Interviewer: The target is a DUF4143 domain-containing protein from Methanomicrobia, with this sequence: MRYLEDTYLVFHLDRFSFKQREQIKSPKKVYAVDTGMVNALAFTFSENIGKLMENTVAVELLRQRSGSGSRLELYYWKDQQHREVDFVIKEGADVARLIQACYDIDDPKTKERELKSLVRAAGELDCRDLLVITWDWECDEEFKGGDIRFVPLWQWLQG

The starting design is a minibinder of 63 residues: MNVKEVREIAKELVAQGKTAEEVMEIGMKAIEESGLDKIDSLTMMLAFALEMYRLYEEKEKNQ

Modelled complex:
Amino acid sequence: MRYLEDTYLVFHLDRFSFKQREQIKSPKKVYAVDTGMVNALAFTFSENIGKLMENTVAVELLRQRSGSGSRLELYYWKDQQHREVDFVIKEGADVARLIQACYDIDDPKTKERELKSLVRAAGELDCRDLLVITWDWECDEEFKGGDIRFVPLWQWLQG
Amino acid sequence: MNVKEVREIAKELVAQGKTAEEVMEIGMKAIEESGLDKIDSLTMMLAFALEMYRLYEEKEKNQ
């Protein structure tokens, strides 16, 4: 008999670093999701849609990691200038993919900030697979030498 | 159950004129009854909530 009342998920992402000591000392990014939180977020849409979207991406990545037999490792990236990439996907020794979740991609300042962080992380981590998950915009775009895919969340969740 | 099906359920319930609370309650029950494991269930619930957001945001703009 399954314990249905315990529909709660908490998981942590370490900060990516080539130096293990820095990784251990850095703050963990925490994702906490349960059915009560989903209900609350749904009723306060305008304040929380970006967080709901980021949580959705995080949960899907956990699902993919579980399906891979834990071959995939998940991190976040942040540098000293507070530029941030939401998800770093490591496969073995390689950083296989960098992912931003961005609801408000149609704001030019927001878009530029997200893409600069993504391309800077790409150079630092030697990663060429750059993905931005958007609300509903699909595009392929070159930005400062990086080839970036924009994929709508609903399409990305399908496959 | 998959994301496409979850989106269709949300669309149908909203089209019936149900309140956001009713839509959420019915959708969560449908996902729970589908027999998915914990991670898949949370994924579907998040996708359902996001679709509700889009649908009700659209209705707000049309009023």
């Amino acid at each position: 008999m399954r314990y249905l009342e315990d529909t709660y998920l908490v998981f942590h992402l370490d900060r990516f670093s080539f130096k293990q000591r820095e990784q251990i000392k850095s703050p963990k990014k925490v994702y906490a999701v349960d059915t009560g939180m989903v209900n609350a977020l749904a009723f306060t849409f305008s304040e929380n849609i970006g967080k709901l979207m980021e949580n959705t991406v995080a949960v899907e990545l956990l699902r993919q990691r579980s399906g891979s037999g834990s071959r995939l490792e998940l991190y976040y990236w942040k540098d000293q200038q507070h530029r941030e990439v939401d998800f770093v996907i490591k496969e073995g020794a390689d950083v296989a993919r960098l992912i931003q979740a961005c609801y408000d991609i149609d704001d030019p300042k927001t878009k530029e900030r997200e893409l600069k962080s993504l391309v800077r992380a790409a150079g630092e981590l030697d990663c060429r697979d750059l993905l931005v998950i958007t609300w509903d915009w699909e595009c392929d775009e070159e930005f400062k030498g990086g080839d970036i895919r924009f994929v709508p969340l609903w399409q990305w969740l399908q496959g | 159950m998959n994301v496409k099906e979850v989106r269709e359920i949300a669309k149908e319930l909203v089209a019936q004129g149900k309140t956001a609370e009713e839509v959420m309650e019915i959708g969560m029950k449908a996902i729970e009854e589908s027999g998915l494991d914990k991670i898949d269930s949370l994924t579907m619930m998040l996708a359902f909530a996001l679709e509700m957001y889009r649908l009700y945001e659209e209705k707000e703009k049309n009023q």

What is the site like?

Designer: It is mostly helical, with a nonpolar stretch including target V38, I49, L52 and V59, the aromatic rings of Y103, W135 and W154, and the charged E60 and R63. The binder meets it mainly through its third helix. All structures and binding outcomes here are computational estimates, and none has been measured. Each mutant is compared with the template, the best design so far.

Interviewer: What does Y53->I do in the binder's third helix?

Designer: Computed binding goes up, and this mutant becomes the template. The tyrosine lies against target F45, I49, Y103 and W135 and hydrogen bonds to Y103. Isoleucine instead meets target A42 and F45, while binder Y56 also reaches F45. A compact nonpolar side chain may fit well enough to outweigh the lost bond.

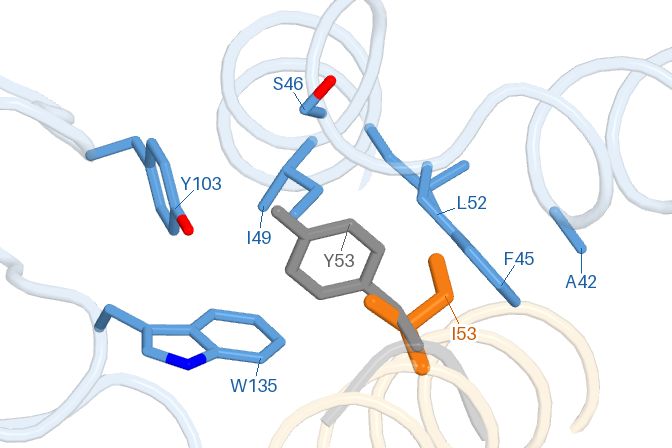
Y53->I is shown with the old side chain gray, the new one orange and target residues blue, including A42, F45, Y103 and W135. Each close-up shows one of several predicted models, with close polar atoms joined by dashes; the text follows the consensus of the predictions, so the two can differ.

Interviewer: And L42->I with A47->Y, on the same helix?

Designer: The pair outperforms the template in silico, so both are kept. Binder position 42 retains target L9 and trades D34 for T7, V33 and V59. Binder A47 only grazes target L157, whereas tyrosine rests against W135, L153, W154 and L157. The ring plausibly fills an aromatic, nonpolar patch, but the two contributions can't be separated.

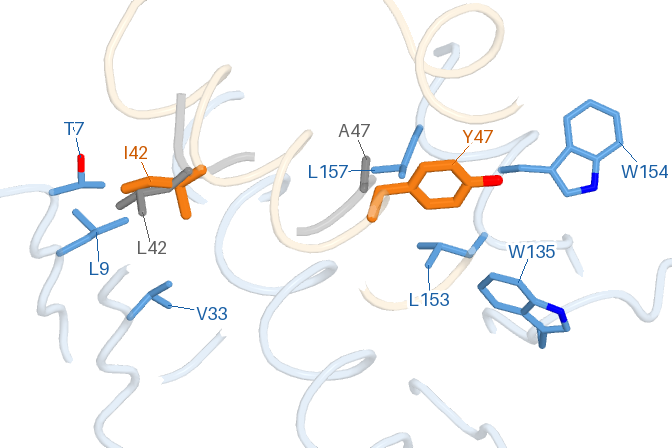
L42->I and A47->Y appear with target T7, L9, V33, W135, L153, W154 and L157.

Interviewer: What about A49->F with E57->Y, further along?

Designer: That mutant is less likely to bind, by the model, and is dropped. Phenylalanine reaches target V38 and A42 where alanine hardly touches anything, and position 57 stays marginal. Elsewhere, binder K38 loses its hydrogen bond to the backbone of target Y8, and binder I42 and R54 lose contacts. The added bulk may shift the helix.

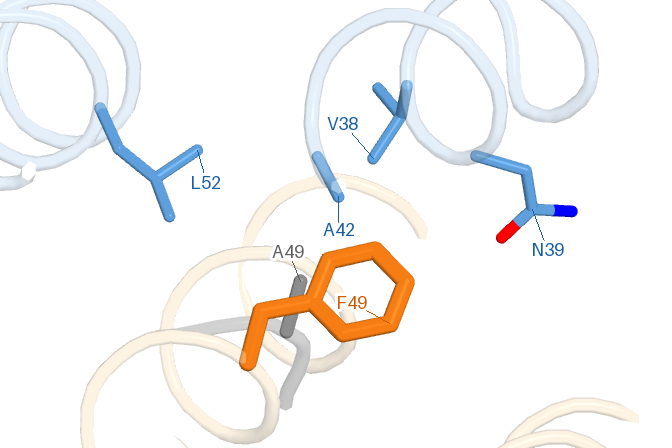
A49->F is shown beside target V38, N39, A42 and L52.

Interviewer: How do the neighbouring L50->F and E51->R fare?

Designer: Computed binding falls sharply, so the template stays. Phenylalanine keeps the leucine's contacts with target I49, L52, M53 and W135 and adds L153. However, arginine only brushes target W135, which the glutamate lies against, and binder Y47 loses that tryptophan too. Disturbed packing around it is a possible cause, through either mutation.

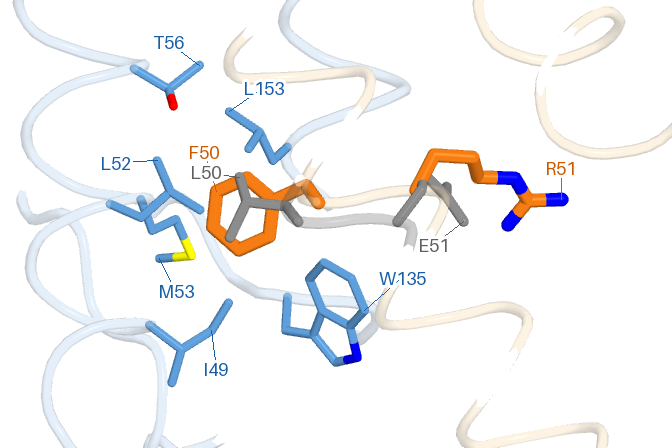
L50->F and E51->R are drawn with target I49, L52, M53, W135 and L153.

Interviewer: And E32->D in the second helix, with L46->Y in the third?

Designer: Predicted binding is about the same, and neither is kept. The shorter aspartate gives up target Y3 and a hydrogen bond to the L4 backbone. Tyrosine retains most of the leucine's partners, target V38, L52, T56 and V59, and bonds to the A32 backbone. Binder K38 loses its backbone bond, so gains and losses may cancel.

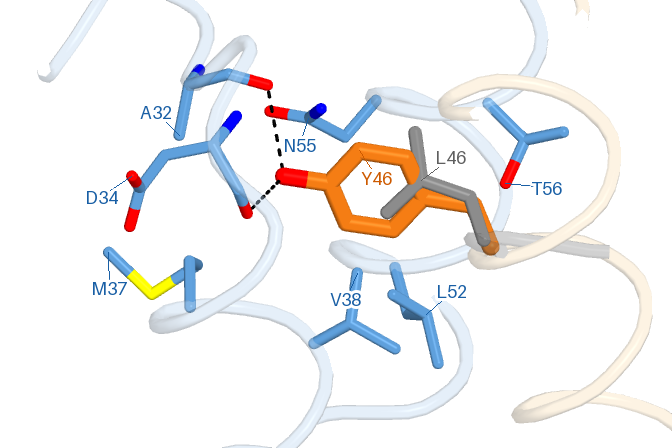
L46->Y appears among target A32, V38, L52 and T56.

Interviewer: What happens with Y47->V and L50->V in the third helix?

Designer: The mutant performs much like the template in silico and doesn't replace it. Binder V47 only skims the tyrosine's patch, while V50 keeps target I49, L52 and W135 but loses M53. Meanwhile, binder R7 gains target W135 and a salt bridge to D136, which may compensate for the smaller side chains.

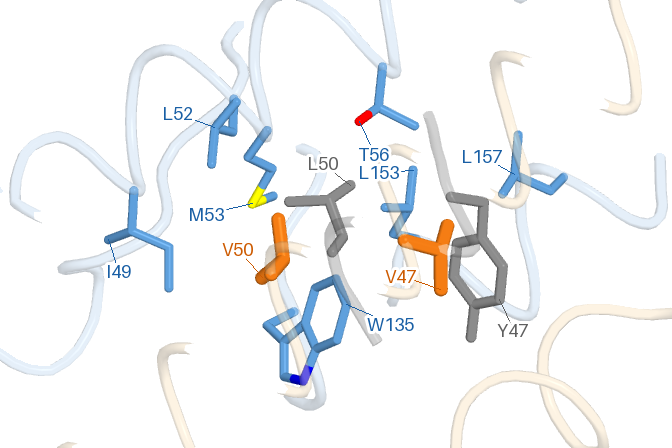
Y47->V and L50->V are shown with target I49, L52, M53, W135, L153 and L157.

Interviewer: What about E32->R with the third-helix mutation M45->F?

Designer: Computed binding holds level, and the template stands. Arginine exchanges the glutamate's hold on target Y3 and L4 for glancing contact with R2 and E5. Phenylalanine loses the methionine's contact with target T35 and scarcely reaches V38. Those original contacts seem dispensable.

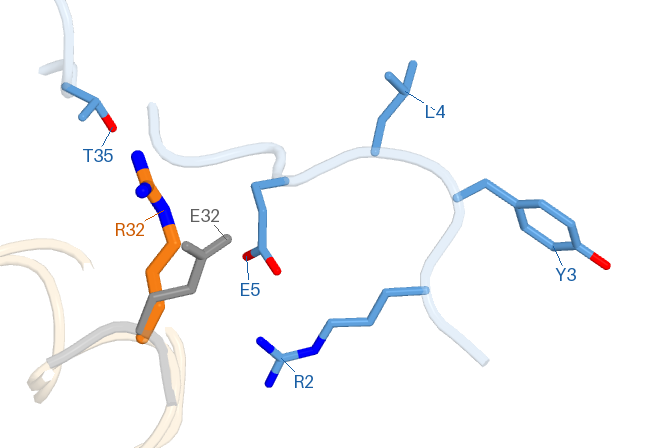
E32->R is drawn near target R2, Y3, L4 and E5.

Interviewer: And I39->L, near the start of the third helix?

Designer: It is expected neither to help nor to hurt, so it isn't adopted here. Both side chains lie against target L62 and R63, and leucine adds L9. These similarly sized nonpolar residues appear interchangeable.

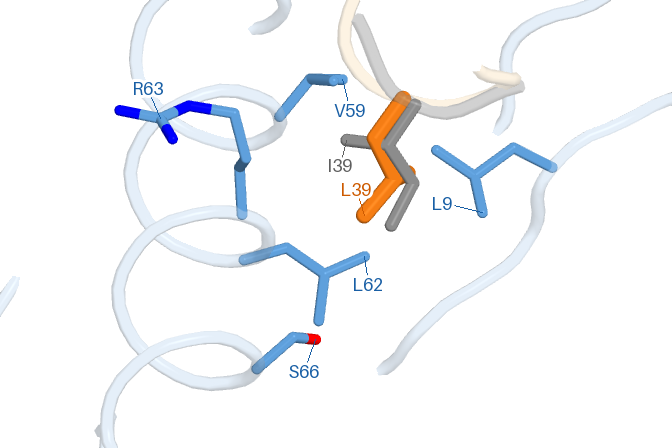
I39->L appears beside target L9, L62 and R63.

Interviewer: What does Y56->F do toward the other end?

Designer: Predicted binding barely moves, and tyrosine stays. In this template neither ring has a lasting target contact, so the hydroxyl probably has little to offer.

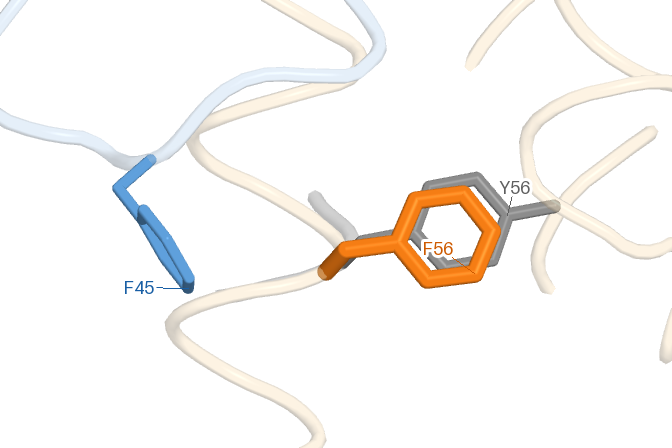
Y56->F is shown with target F45.

Interviewer: How about E32->L with M45->V?

Designer: By the model, it is about as likely to bind as the template, which is retained. Binder position 32 moves from target Y3 and L4 to T35, and position 45 from T35 to V38. Binder M24 and M28 also gain target N39. The contacts rearrange without evident benefit.

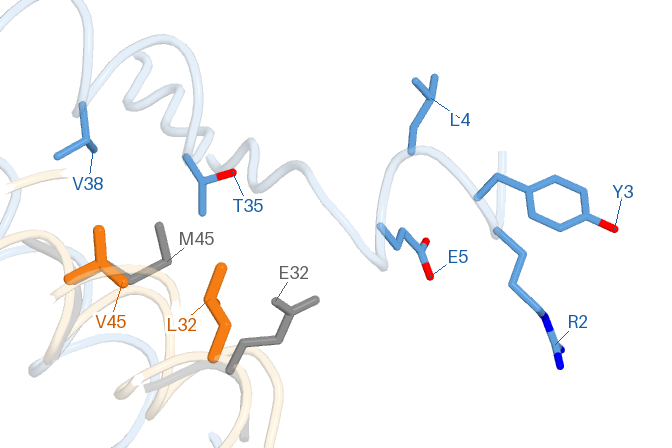
E32->L and M45->V are drawn with target Y3, L4, T35 and V38.

Interviewer: And M45->W alone?

Designer: It ties in silico and is set aside. Tryptophan keeps target T35 and adds V38 and N39, but binder K38 loses its bond to target Y8, and binder I42 loses target V33. Covering more surface here may cost contacts nearby.

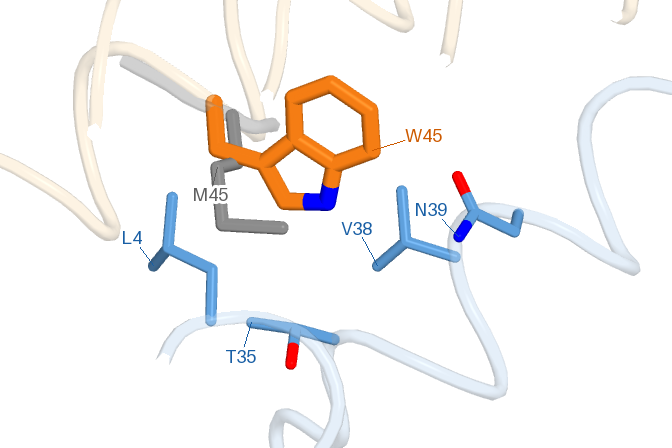
M45->W appears with target L4, T35, V38 and N39.

Interviewer: What does R54->L do, late in the third helix?

Designer: It is expected to help, and it joins the template. Arginine touches target I49, Y103 and W135, with a hydrogen bond to Y103 and a salt bridge to D136. Leucine keeps the packing and gives up both polar interactions, while binder T43 gains target L157. This largely nonpolar patch may prefer a side chain with no charge to pull out of water.

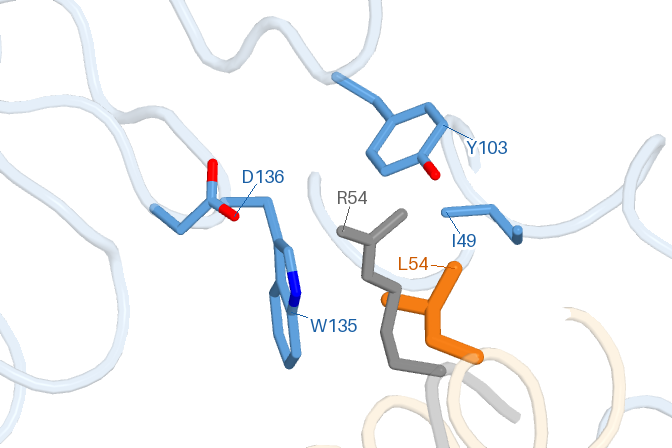
R54->L is shown among target I49, Y103, W135 and D136.

Interviewer: What about I39->L together with M45->K?

Designer: Computed binding rises, and both are carried forward. Leucine adds target L62 to the isoleucine's contact with R63. Methionine only grazes target V38 in this template, whereas lysine lies along T35 and hydrogen bonds to it. Since I39->L alone is neutral, lysine may be the main contributor, but that comparison uses an earlier template, so the credit is uncertain.

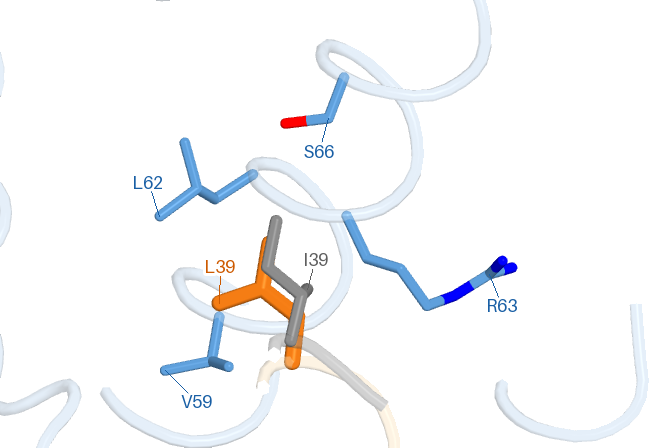
I39->L is drawn with target V59, L62, R63 and S66.

Interviewer: And K29->R in the second helix?

Designer: The model sees no real change in binding, so lysine remains. The positive charge is conserved, and neither residue makes consistent contact with the target.

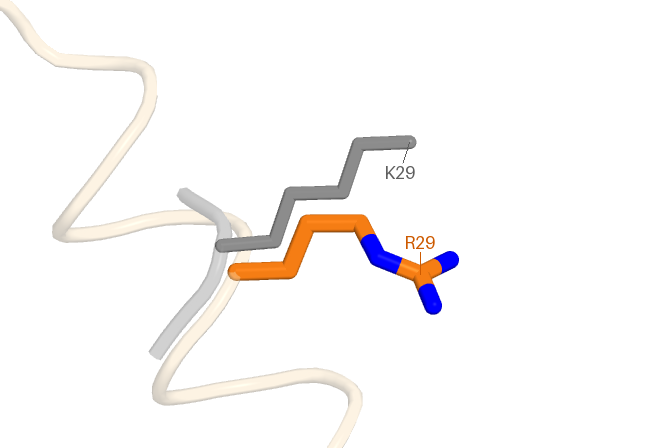
K29->R is shown with no target residue close enough to draw.

Interviewer: How does T43->Y fare in the third helix?

Designer: It underperforms badly in silico and is discarded. Threonine touches only target L157, while tyrosine also reaches V59, E60 and R63. Binder L46 loses target V59, which suggests that the large ring intrudes on its neighbours' packing despite making more contacts itself.

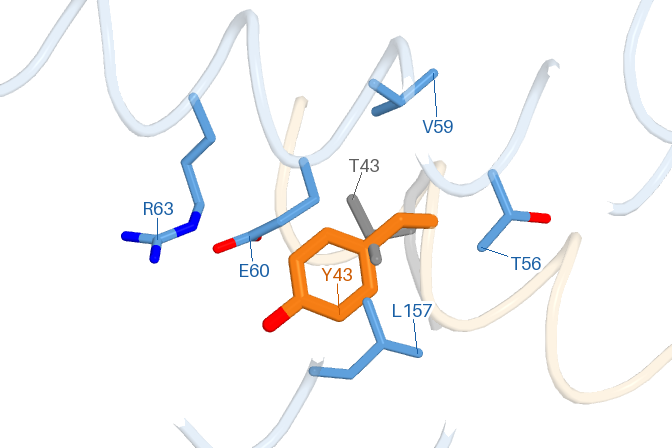
T43->Y appears beside target V59, E60, R63 and L157.

Interviewer: What if K29->R and T43->Y come together?

Designer: That mutant is far less likely to bind, by the model, and neither is kept. Binder R29 stays clear of the target, tyrosine makes the same new contacts, and binder K45 loses its packing against target T35. Given the single mutants, tyrosine is the likely cause.

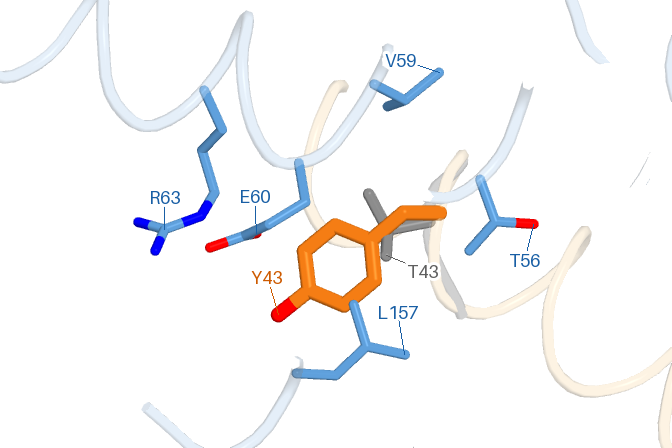
T43->Y is drawn with target T56, V59, E60, R63 and L157.

Interviewer: And E57->D, late in the third helix?

Designer: Computed binding is essentially unchanged, and glutamate stays. It only brushes target S46 and I49, so the shorter aspartate probably loses little by falling out of reach.

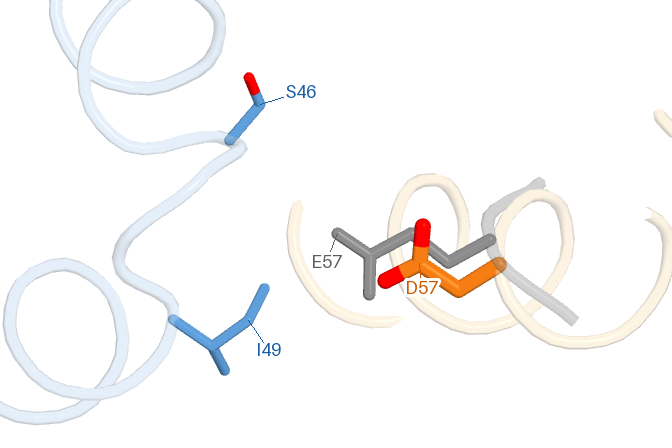
E57->D is shown near target S46 and I49.

Interviewer: What does I9->L do in the first helix?

Designer: It roughly matches the template in silico and isn't adopted. Neither side chain steadily touches the target. Binder T43 loses target L157, an indirect change that the contacts don't explain.

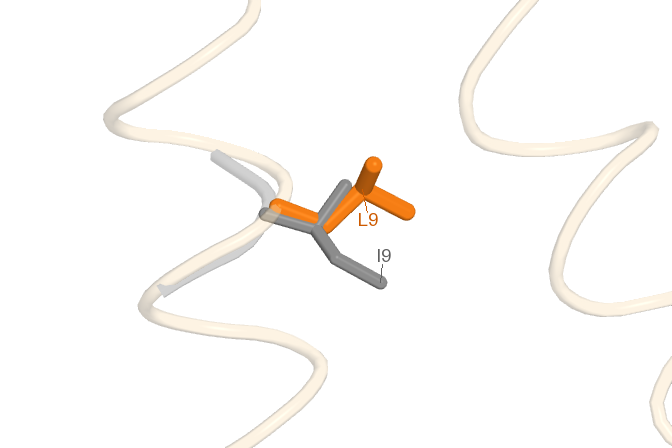
I9->L appears with no target residue near enough to draw.

Interviewer: Which design comes out best overall?

Designer: The one carrying I39->L, L42->I, M45->K, A47->Y, Y53->I and R54->L. By the model, it is far more likely to bind than the starting design, and its interface is predicted with confidence.

Its sequence is: MNVKEVREIAKELVAQGKTAEEVMEIGMKAIEESGLDKLDSITMKLYFALEMILLYEEKEKNQ

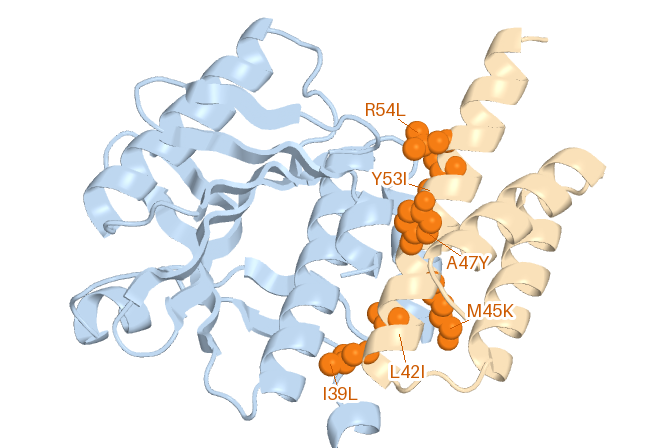
The whole final complex shows the target in pale blue and the binder in pale orange, with side chains that differ from the start as orange spheres.

Interviewer: So what does this target want from a binder?

Designer: The predictions favor a third helix lined with medium-sized nonpolar side chains. Binder L39 meets target L62 and R63, and binder I42 and L46 cover target V38 and V59. Further along, binder L50 sits against target L52, M53 and W135, binder I53 against target A42 and I49, and binder L54 against target I49, Y103 and W135. There is room for a ring at binder position 47, beside target W135 and W154, though the double valine mutant suggests it isn't essential. Binder V3 and R7 support the interface from the first helix, against target W154.

Polar contacts accompany this core: binder K38 bonds to the target Y8 backbone, binder K45 to target T35, and binder D40 pairs with target R63, despite the nearby like charge of E60.

The predictions argue against tyrosine at binder position 43, where the small threonine fares much better, and against L50->F with E51->R or A49->F with E57->Y. The mutations tried at binder positions 9, 29, 32, 56 and 57 bring no predicted gain. Overall, they favor side chains that fit without displacing their neighbours over those that merely touch more of the target.